# A minibinder against a Stanieria CheW domain protein

The target was a CheW domain protein from the cyanobacterium Stanieria. Its binding site combined strands, loops and helical segments, with many hydrophobic side chains among polar and charged ones.

Target sequence: MIQNYFSVSLSTPWKVALPLTDVETVIKLEPTEIAIIPGIAQFWYGVTNYRGNLLWVLDTEEFFKINSFQVNSLEKLTAVVLTTKIEGITKKVAFTAKGLEGVISIKLDSLSILSTQTKSQFSNSFVSQFQENDILFYLLDVQQLFKELSQKSELLPV

Starting binder, 63 residues: MNEEFMKEIYEFIKEYAKVVAEGDKEKIKIYRRNLYKYFFEYPDLSIKELRKEVKKELEELKQ

In silico complex, binder last:
Amino acid sequence: MIQNYFSVSLSTPWKVALPLTDVETVIKLEPTEIAIIPGIAQFWYGVTNYRGNLLWVLDTEEFFKINSFQVNSLEKLTAVVLTTKIEGITKKVAFTAKGLEGVISIKLDSLSILSTQTKSQFSNSFVSQFQENDILFYLLDVQQLFKELSQKSELLPV
Amino acid sequence: MNEEFMKEIYEFIKEYAKVVAEGDKEKIKIYRRNLYKYFFEYPDLSIKELRKEVKKELEELKQ
């Protein structure tokens, strides 16, 4: 069985495969379009206007604790708008990425389980990994991502 | 529409920032709970609906 994913890149060498069914669109955001909210979880850049409603903008690399020693000179952010239903409620988030890699097709029987090291480094939001031509992709579980975002955001110290 | 939306959100953030600077933990919890609940869980909510709910909870806190 083959399924389509939208692949994005984070800081090298990390690539994330997003289930295409959970991808609503891609947006580009100027820093002035993100309203910074004081005293919230460090992994939120802030909120932006998305079709008349507020959309949370995730600092993806901060959330996954990816060590970024890169000088950030970007004038704007690239994000994939992820959406899913949890308990009948539609949820959306702007999932920031360093680059867009496009649609990839993955044979589900070629997936590997995550290593213990990978699970301990990343959140529980990844379900499997896939390697092709020496390129490693981590498959995101969008429902689990939203559950962890909600839990970690509500537990912030006052 | 976008200009009015951004004005409304910045006014709300300014109000919240004052509460944070004052260190009123009960008010901070009200703002944070509603920010996460309405922005994160209900993508069709307007900023005006969020502000209305926060105002309601702040009035209930006064008793």
């Amino acid at each position: 069985m083959i399924q389509n994913y939208f692949s994005v890149s984070l800081s090298t060498p990390w690539k994330v495969a997003l289930p295409l069914t959970d991808v609503e669109t891609v947006i580009k955001l100027e820093p002035t379009e993100i309203a910074i909210i004081p005293g919230i979880a460090q992994f939120w850049y802030g909120v932006t206007n998305y079709r008349g409603n507020l959309l949370w903008v995730l600092d993806t690399e901060e959330f996954f604790k990816i060590n970024s020693f890169q000088v950030n000179s970007l004038e704007k952010l690239t994000a994939v708008v992820l959406t899913t239903k949890i308990e009948g409620i539609t949820k959306k988030v702007a999932f920031t990425a360093k680059g867009l890699e496009g649609v990839i097709s993955i044979k589900l029987d070629s997936l590997s389980i995550l290593s213990t090291q990978t699970k301990s480094q990343f959140s529980n939001s990844f379900v499997s990994q896939f390697q092709e031509n020496d390129i490693l992709f981590y498959l995101l579980d969008v429902q689990q991502l939203f559950k962890e975002l909600s839990q970690k955001s509500e537990l912030l110290p006052v | 529409m976008n200009e009015e939306f951004m004005k409304e959100i910045y006014e709300f953030i300014k109000e919240y920032a004052k509460v944070v600077a004052e260190g009123d933990k009960e008010k901070i919890k009200i703002y944070r709970r509603n920010l996460y609940k309405y922005f994160f869980e209900y993508p069709d909510l307007s900023i005006k609906e969020l502000r209305k709910e926060v105002k309601k909870e702040l009035e209930e806190l006064k008793q």

All structures and binding effects described here were computed predictions, not experimental findings.

At the start, the binder's first helix lay against target residues including Ala35, Ile37 and Asn49. Its second helix covered the target's Trp44 and Trp56, and the following loop reached the target's Thr90. Every mutation below was made in the binder.

## The two helices along the target surface

In trial 1, the binder bearing Tyr10Lys was predicted to stick to the target about as well as the starting design. Tyr10, in helix 1, had rested against the target's Ala35, which lysine only grazed. The ring's contact apparently mattered little, and the starting design was retained.

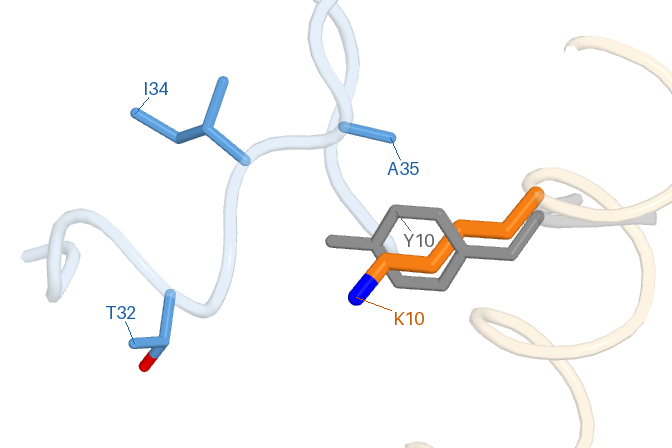
Tyr10Lys near target Thr32, Ile34 and Ala35, with the old side chain gray, the new one orange and target residues blue. Only one of the repeated predictions is pictured each time, with dashes for its possible hydrogen bonds; only those that persist from model to model count as bonds in the text.

In trial 2, predicted binding after Tyr10Lys/Tyr38Ser improved greatly. Lys10 only brushed the target's Thr32 and had been neutral alone, which pointed to position 38 in helix 2. Tyr38 had made no stable contact, whereas serine touched the target's Leu54 and hydrogen-bonded to its Trp56. The binder's Leu45 also gained a backbone-to-backbone hydrogen bond with target Leu54, suggesting that the smaller residue let the chains approach more closely. Both mutations were carried forward.

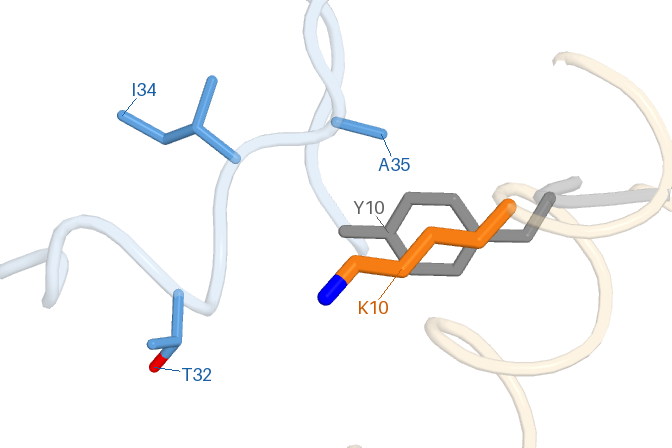
Tyr10Lys, one of the paired mutations, beside target Thr32, Ile34 and Ala35.

In trial 3, Glu41Asp kept modelled affinity about unchanged. Glutamate had skimmed the target's Ile89, and the shorter aspartate skimmed Ile89 and Lys91. Keeping the charge at so peripheral a position seemed to make little difference, and the mutation was not kept.

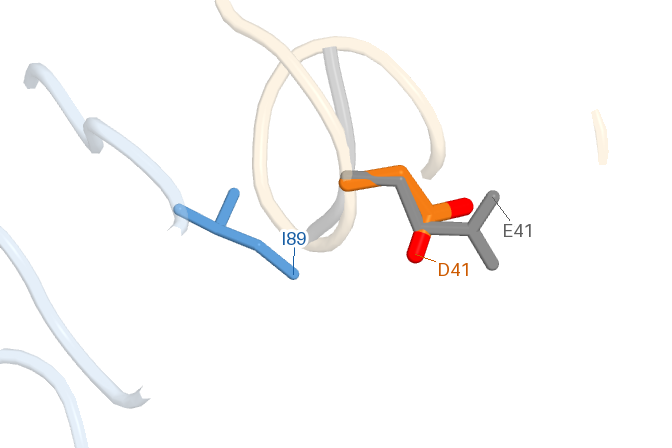
Glu41Asp beside target Ile89.

## The target loop around Pro38

Relative to the best design so far, Tyr16Val/Arg32Ile in trial 4 made a poorer predicted binder. Tyr16, in helix 1, had lain against the target's Ile37 and Pro38 and hydrogen-bonded to the Pro38 backbone; valine kept only the packing with Pro38. Arg32, in helix 2, had bonded to the backbone of target Gly39 and Pro157, whereas isoleucine leaned on Ile40. Losing these hydrogen bonds probably hurt, although neither mutation was tested alone. Both were dropped.

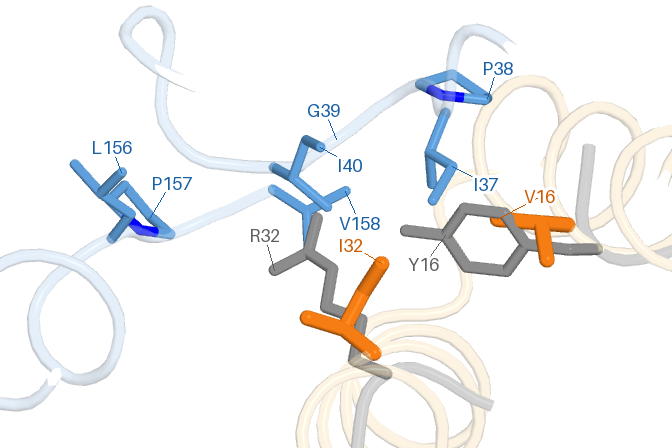
Tyr16Val and Arg32Ile with target Ile37 to Ile40 and Leu156 to Val158.

In trial 5, Tyr16Phe/Tyr36Phe left the computed interaction about as strong as before. Without its hydroxyl, Phe16 lost the bond to target Pro38 and scarcely reached that residue. Phe36 still met the target's Ile40 and Trp56, but no longer Ser153. The hydroxyls thus appeared dispensable when both rings remained. The pair was not adopted.

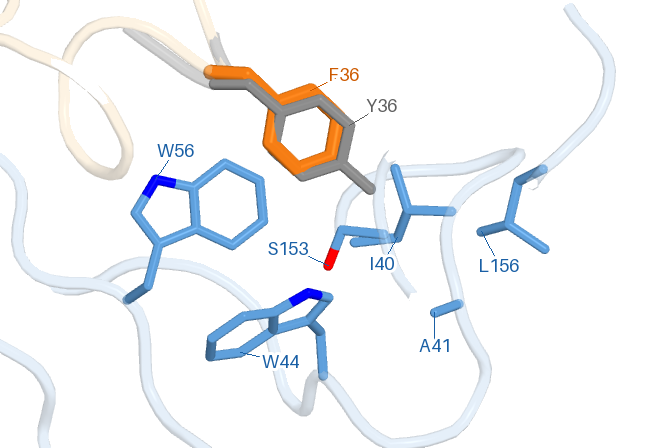
Tyr36Phe among target residues including Ile40, Trp56 and Ser153.

## The target strands and the patch around Trp56

In trial 6, the binder bearing Phe5Ile was predicted to stick better than the best design so far. Phe5, early in helix 1, had spread across the target's Thr48, Asn49 and Gly52 to Leu54, while isoleucine touched only Asn49. The binder's Met6 gained target Thr48, and its Ile9 exchanged target Ala35 and Val47 for Asn49. The helix may have settled differently, but the contacts did not clearly explain the gain. Ile5 was carried forward.

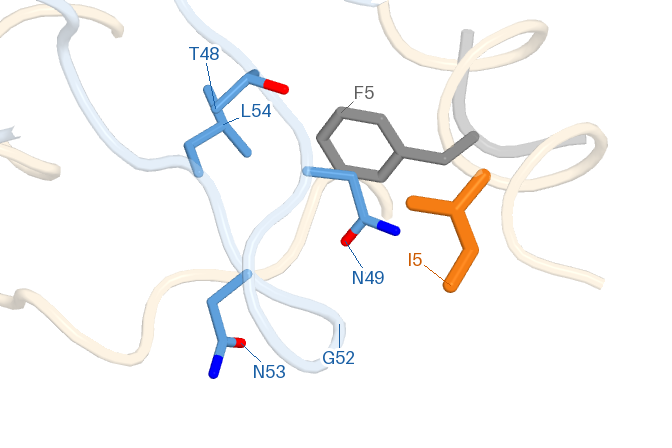
Phe5Ile beside target Thr48, Asn49, Gly52, Asn53 and Leu54.

In trial 7, Phe39Glu lowered predicted affinity sharply. Phe39, in helix 2, had occupied a hydrophobic patch formed by the target's Trp44, Trp56, Val93, Phe146 and Leu149. Glutamate reached only the two tryptophans, and taking its charge out of water was probably costly. The mutation was discarded.

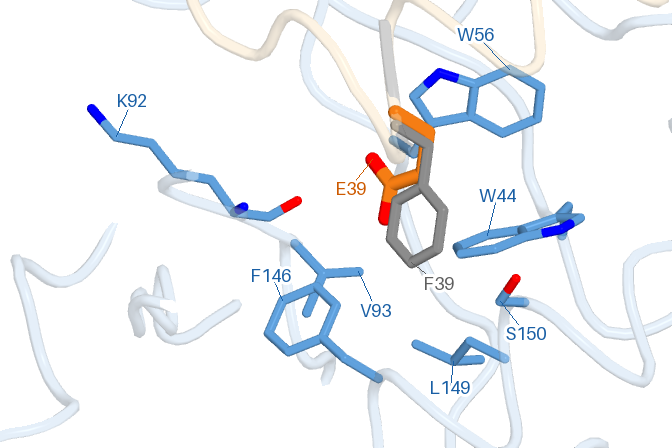
Phe39Glu facing target Trp44, Trp56, Val93, Phe146 and Leu149.

Compared with the best design so far, Phe39His in trial 8 gave a far poorer modelled binder and was set aside. Histidine retained the target's Trp44, Trp56 and Val93 and hydrogen-bonded to the Lys92 backbone, but lost Phe146 and Leu149. The backbone bond between binder Leu45 and target Leu54 also disappeared. A polar ring seemed ill suited to this patch, even with a bonding partner.

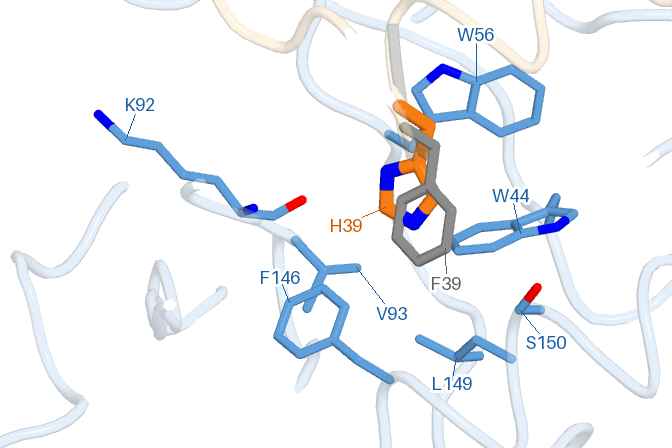
Phe39His with target residues including Trp44, Trp56, Lys92 and Val93.

In trial 9, Met6Ile/Pro43Tyr greatly weakened the predicted interaction. Met6 had contacted the target's Glu33, Ile34, Ala35 and Thr48, while Pro43, in the binder's loop, had met target Thr90 and Lys92. The variant could not be placed reliably on the target, so there were no new contacts to interpret, and neither mutation could be singled out. Both were dropped.

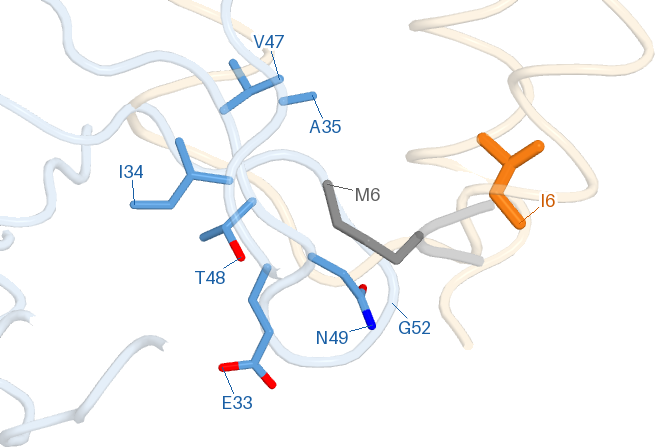
Met6Ile, with the variant laid onto the earlier design's pose, near target Glu33, Ile34, Ala35 and Thr48.

In trial 10, computed binding after Ser38Val was reduced. Valine touched the target's Leu54 but had no hydroxyl to bond with Trp56, and the binder's Leu45 lost its backbone bond to Leu54. A branched, nonpolar side chain probably disturbed the close fit, and serine stayed.

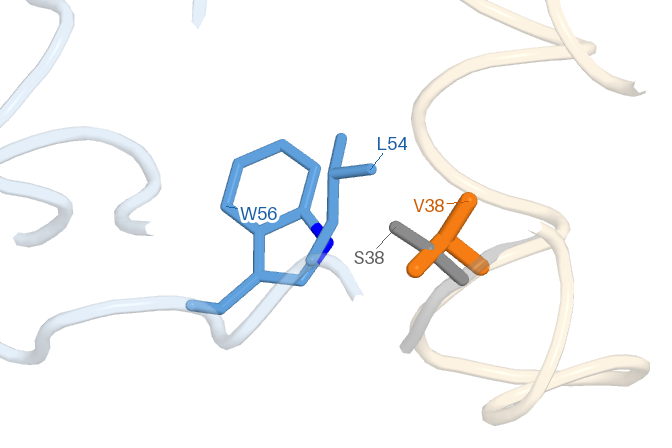
Ser38Val beside target Leu54 and Trp56.

In trial 11, Leu35Tyr/Asp44Ser lowered expected affinity severely. Tyr35 kept leucine's contact with target Ile37 and added Trp56. In the loop, Ser44 settled against target Asn53, which aspartate had hardly reached, while binder Pro43 lost target Thr90. These mostly added contacts did not explain the decline. Crowding by tyrosine and loss of the negative charge were both possible causes, and neither mutation was kept.

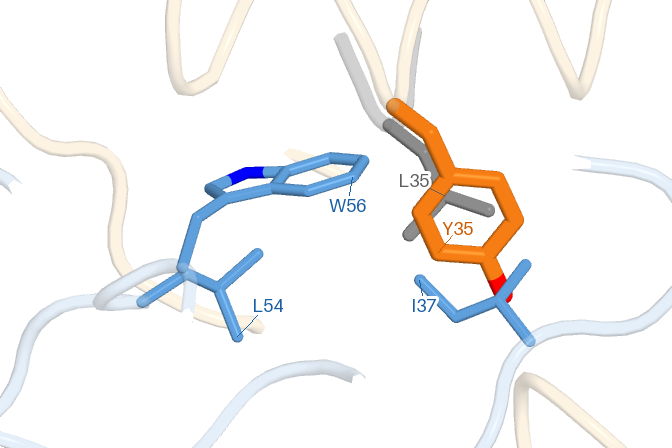
Leu35Tyr among target Ile37, Leu54 and Trp56.

Relative to the best design so far, Phe39Ile in trial 12 made a better predicted binder. Isoleucine gave up the target's Leu149 but held Trp44, Trp56, Val93 and Phe146. The binder's Leu35 gained packing and a backbone hydrogen bond with target Trp56, and its Tyr36 bonded to the backbone of target Ser153. A smaller side chain that remained hydrophobic apparently let helix 2 sit more snugly. Ile39 was carried forward.

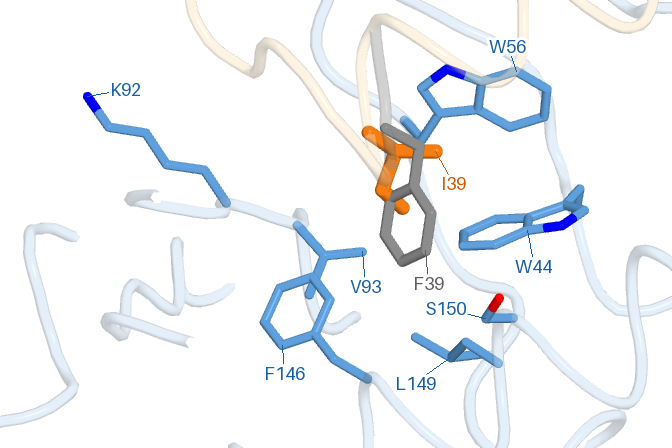
Phe39Ile facing target Trp44, Trp56, Val93, Phe146 and Leu149.

## Helix contacts around the target's Asn49, Leu54 and Trp56

In trial 13, Ile9Val weakened the modelled interaction. Ile9 had rested on the target's Asn49, whereas valine, one carbon smaller, met Leu54. The binder's Arg32 traded its bond to target Gly39 for one to Leu156, and Leu35 lost its bond to target Trp56. A small change in helix 1 thus seemed to unsettle helix 2, and Ile9 was retained.

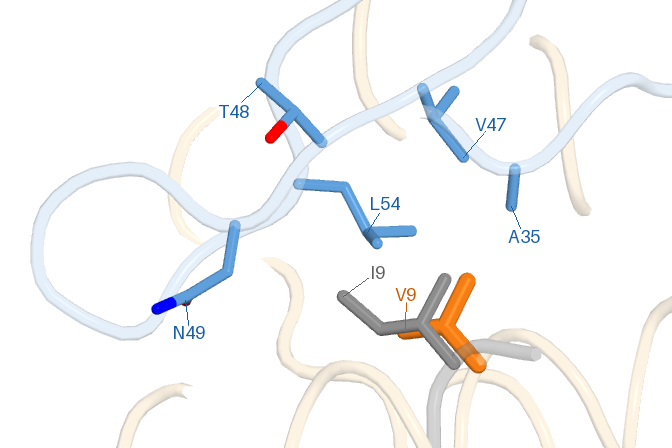
Ile9Val near target Ala35, Val47, Thr48, Asn49 and Leu54.

In trial 14, the binder bearing Lys25Arg/Ile39Phe was predicted to stick less well than the best design so far. Arginine only grazed the target's Val158, against which lysine had packed. Phe39 regained target Leu149, but the bond from binder Leu35 to target Trp56 vanished. Undoing trial 12 could have accounted for the loss, leaving arginine's effect uncertain. Neither mutation was kept.

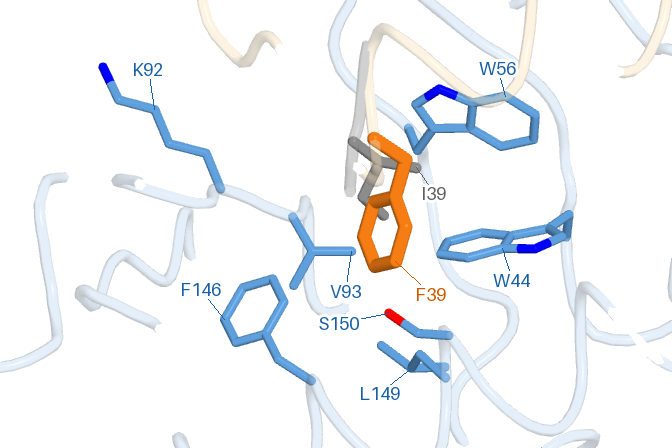
Ile39Phe among target residues including Trp44, Trp56, Phe146 and Leu149.

In trial 15, predicted binding after Ile9Gln fell steeply. Like valine, glutamine met the target's Leu54 instead of Asn49. The binder's Ile5 also left Asn49, and its Met6 lost target Glu33 and Ile34. A flexible polar side chain probably supported helix 1 less well than isoleucine, and it was rejected.

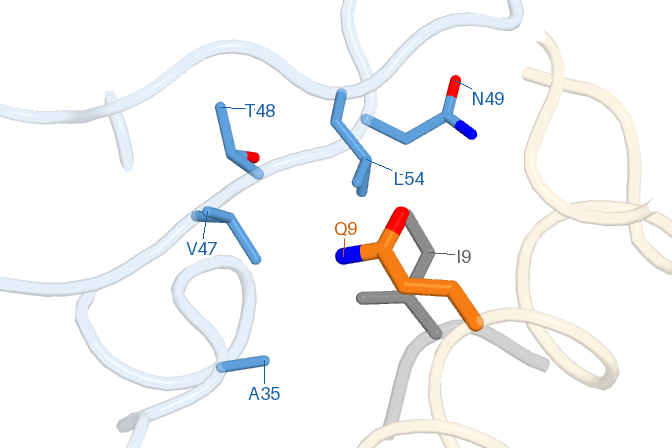
Ile9Gln near target Ala35, Val47, Thr48, Asn49 and Leu54.

In trial 16, Ser38Asp lowered computed affinity greatly and was not kept. Aspartate still hydrogen-bonded to the target's Trp56, but binder Leu35 and Tyr36 lost their bonds to target Trp56 and Ser153, and Ile39 lost target Val93. A hydrogen bond alone appeared insufficient here, perhaps because the space suited neither a larger group nor a charge.

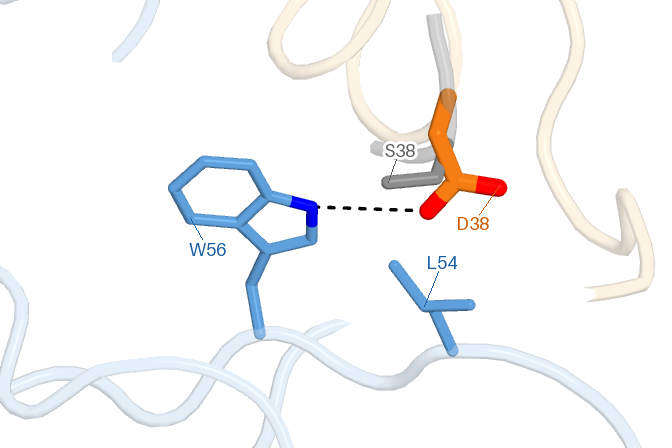
Ser38Asp beside target Leu54 and Trp56.

## The interface as a whole

The best design overall came from trial 12 and carried Phe5Ile/Tyr10Lys/Tyr38Ser/Phe39Ile. It was predicted to bind far better than the start, with a confidently modelled interface.

Final sequence: MNEEIMKEIKEFIKEYAKVVAEGDKEKIKIYRRNLYKSIFEYPDLSIKELRKEVKKELEELKQ

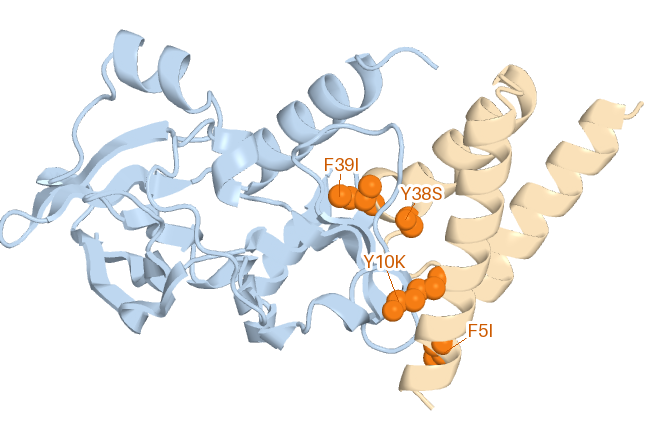
The final complex, with the target pale blue, the binder pale orange and side chains that differ from the start as orange spheres.

The predictions favored a close fit of helix 2 against the target's Trp56. At binder position 39 they preferred a compact hydrophobic residue, with isoleucine ahead of phenylalanine and both far ahead of histidine or glutamate. At position 38 they preferred small, neutral, hydrogen-bonding serine over tyrosine, valine or aspartate. In helix 1, isoleucine was favored at positions 5 and 9, facing the target's Asn49, while positions 10 and 41 tolerated the changes tried.

Paired mutations gave less direct support for keeping the binder's Met6, Arg32, Leu35, Pro43 and Asp44, along with an aromatic ring at position 16. Overall, the predictions argued against charge at 38 or 39, against a shorter or polar residue at 9, and against assuming that a side chain with more contacts would bind better.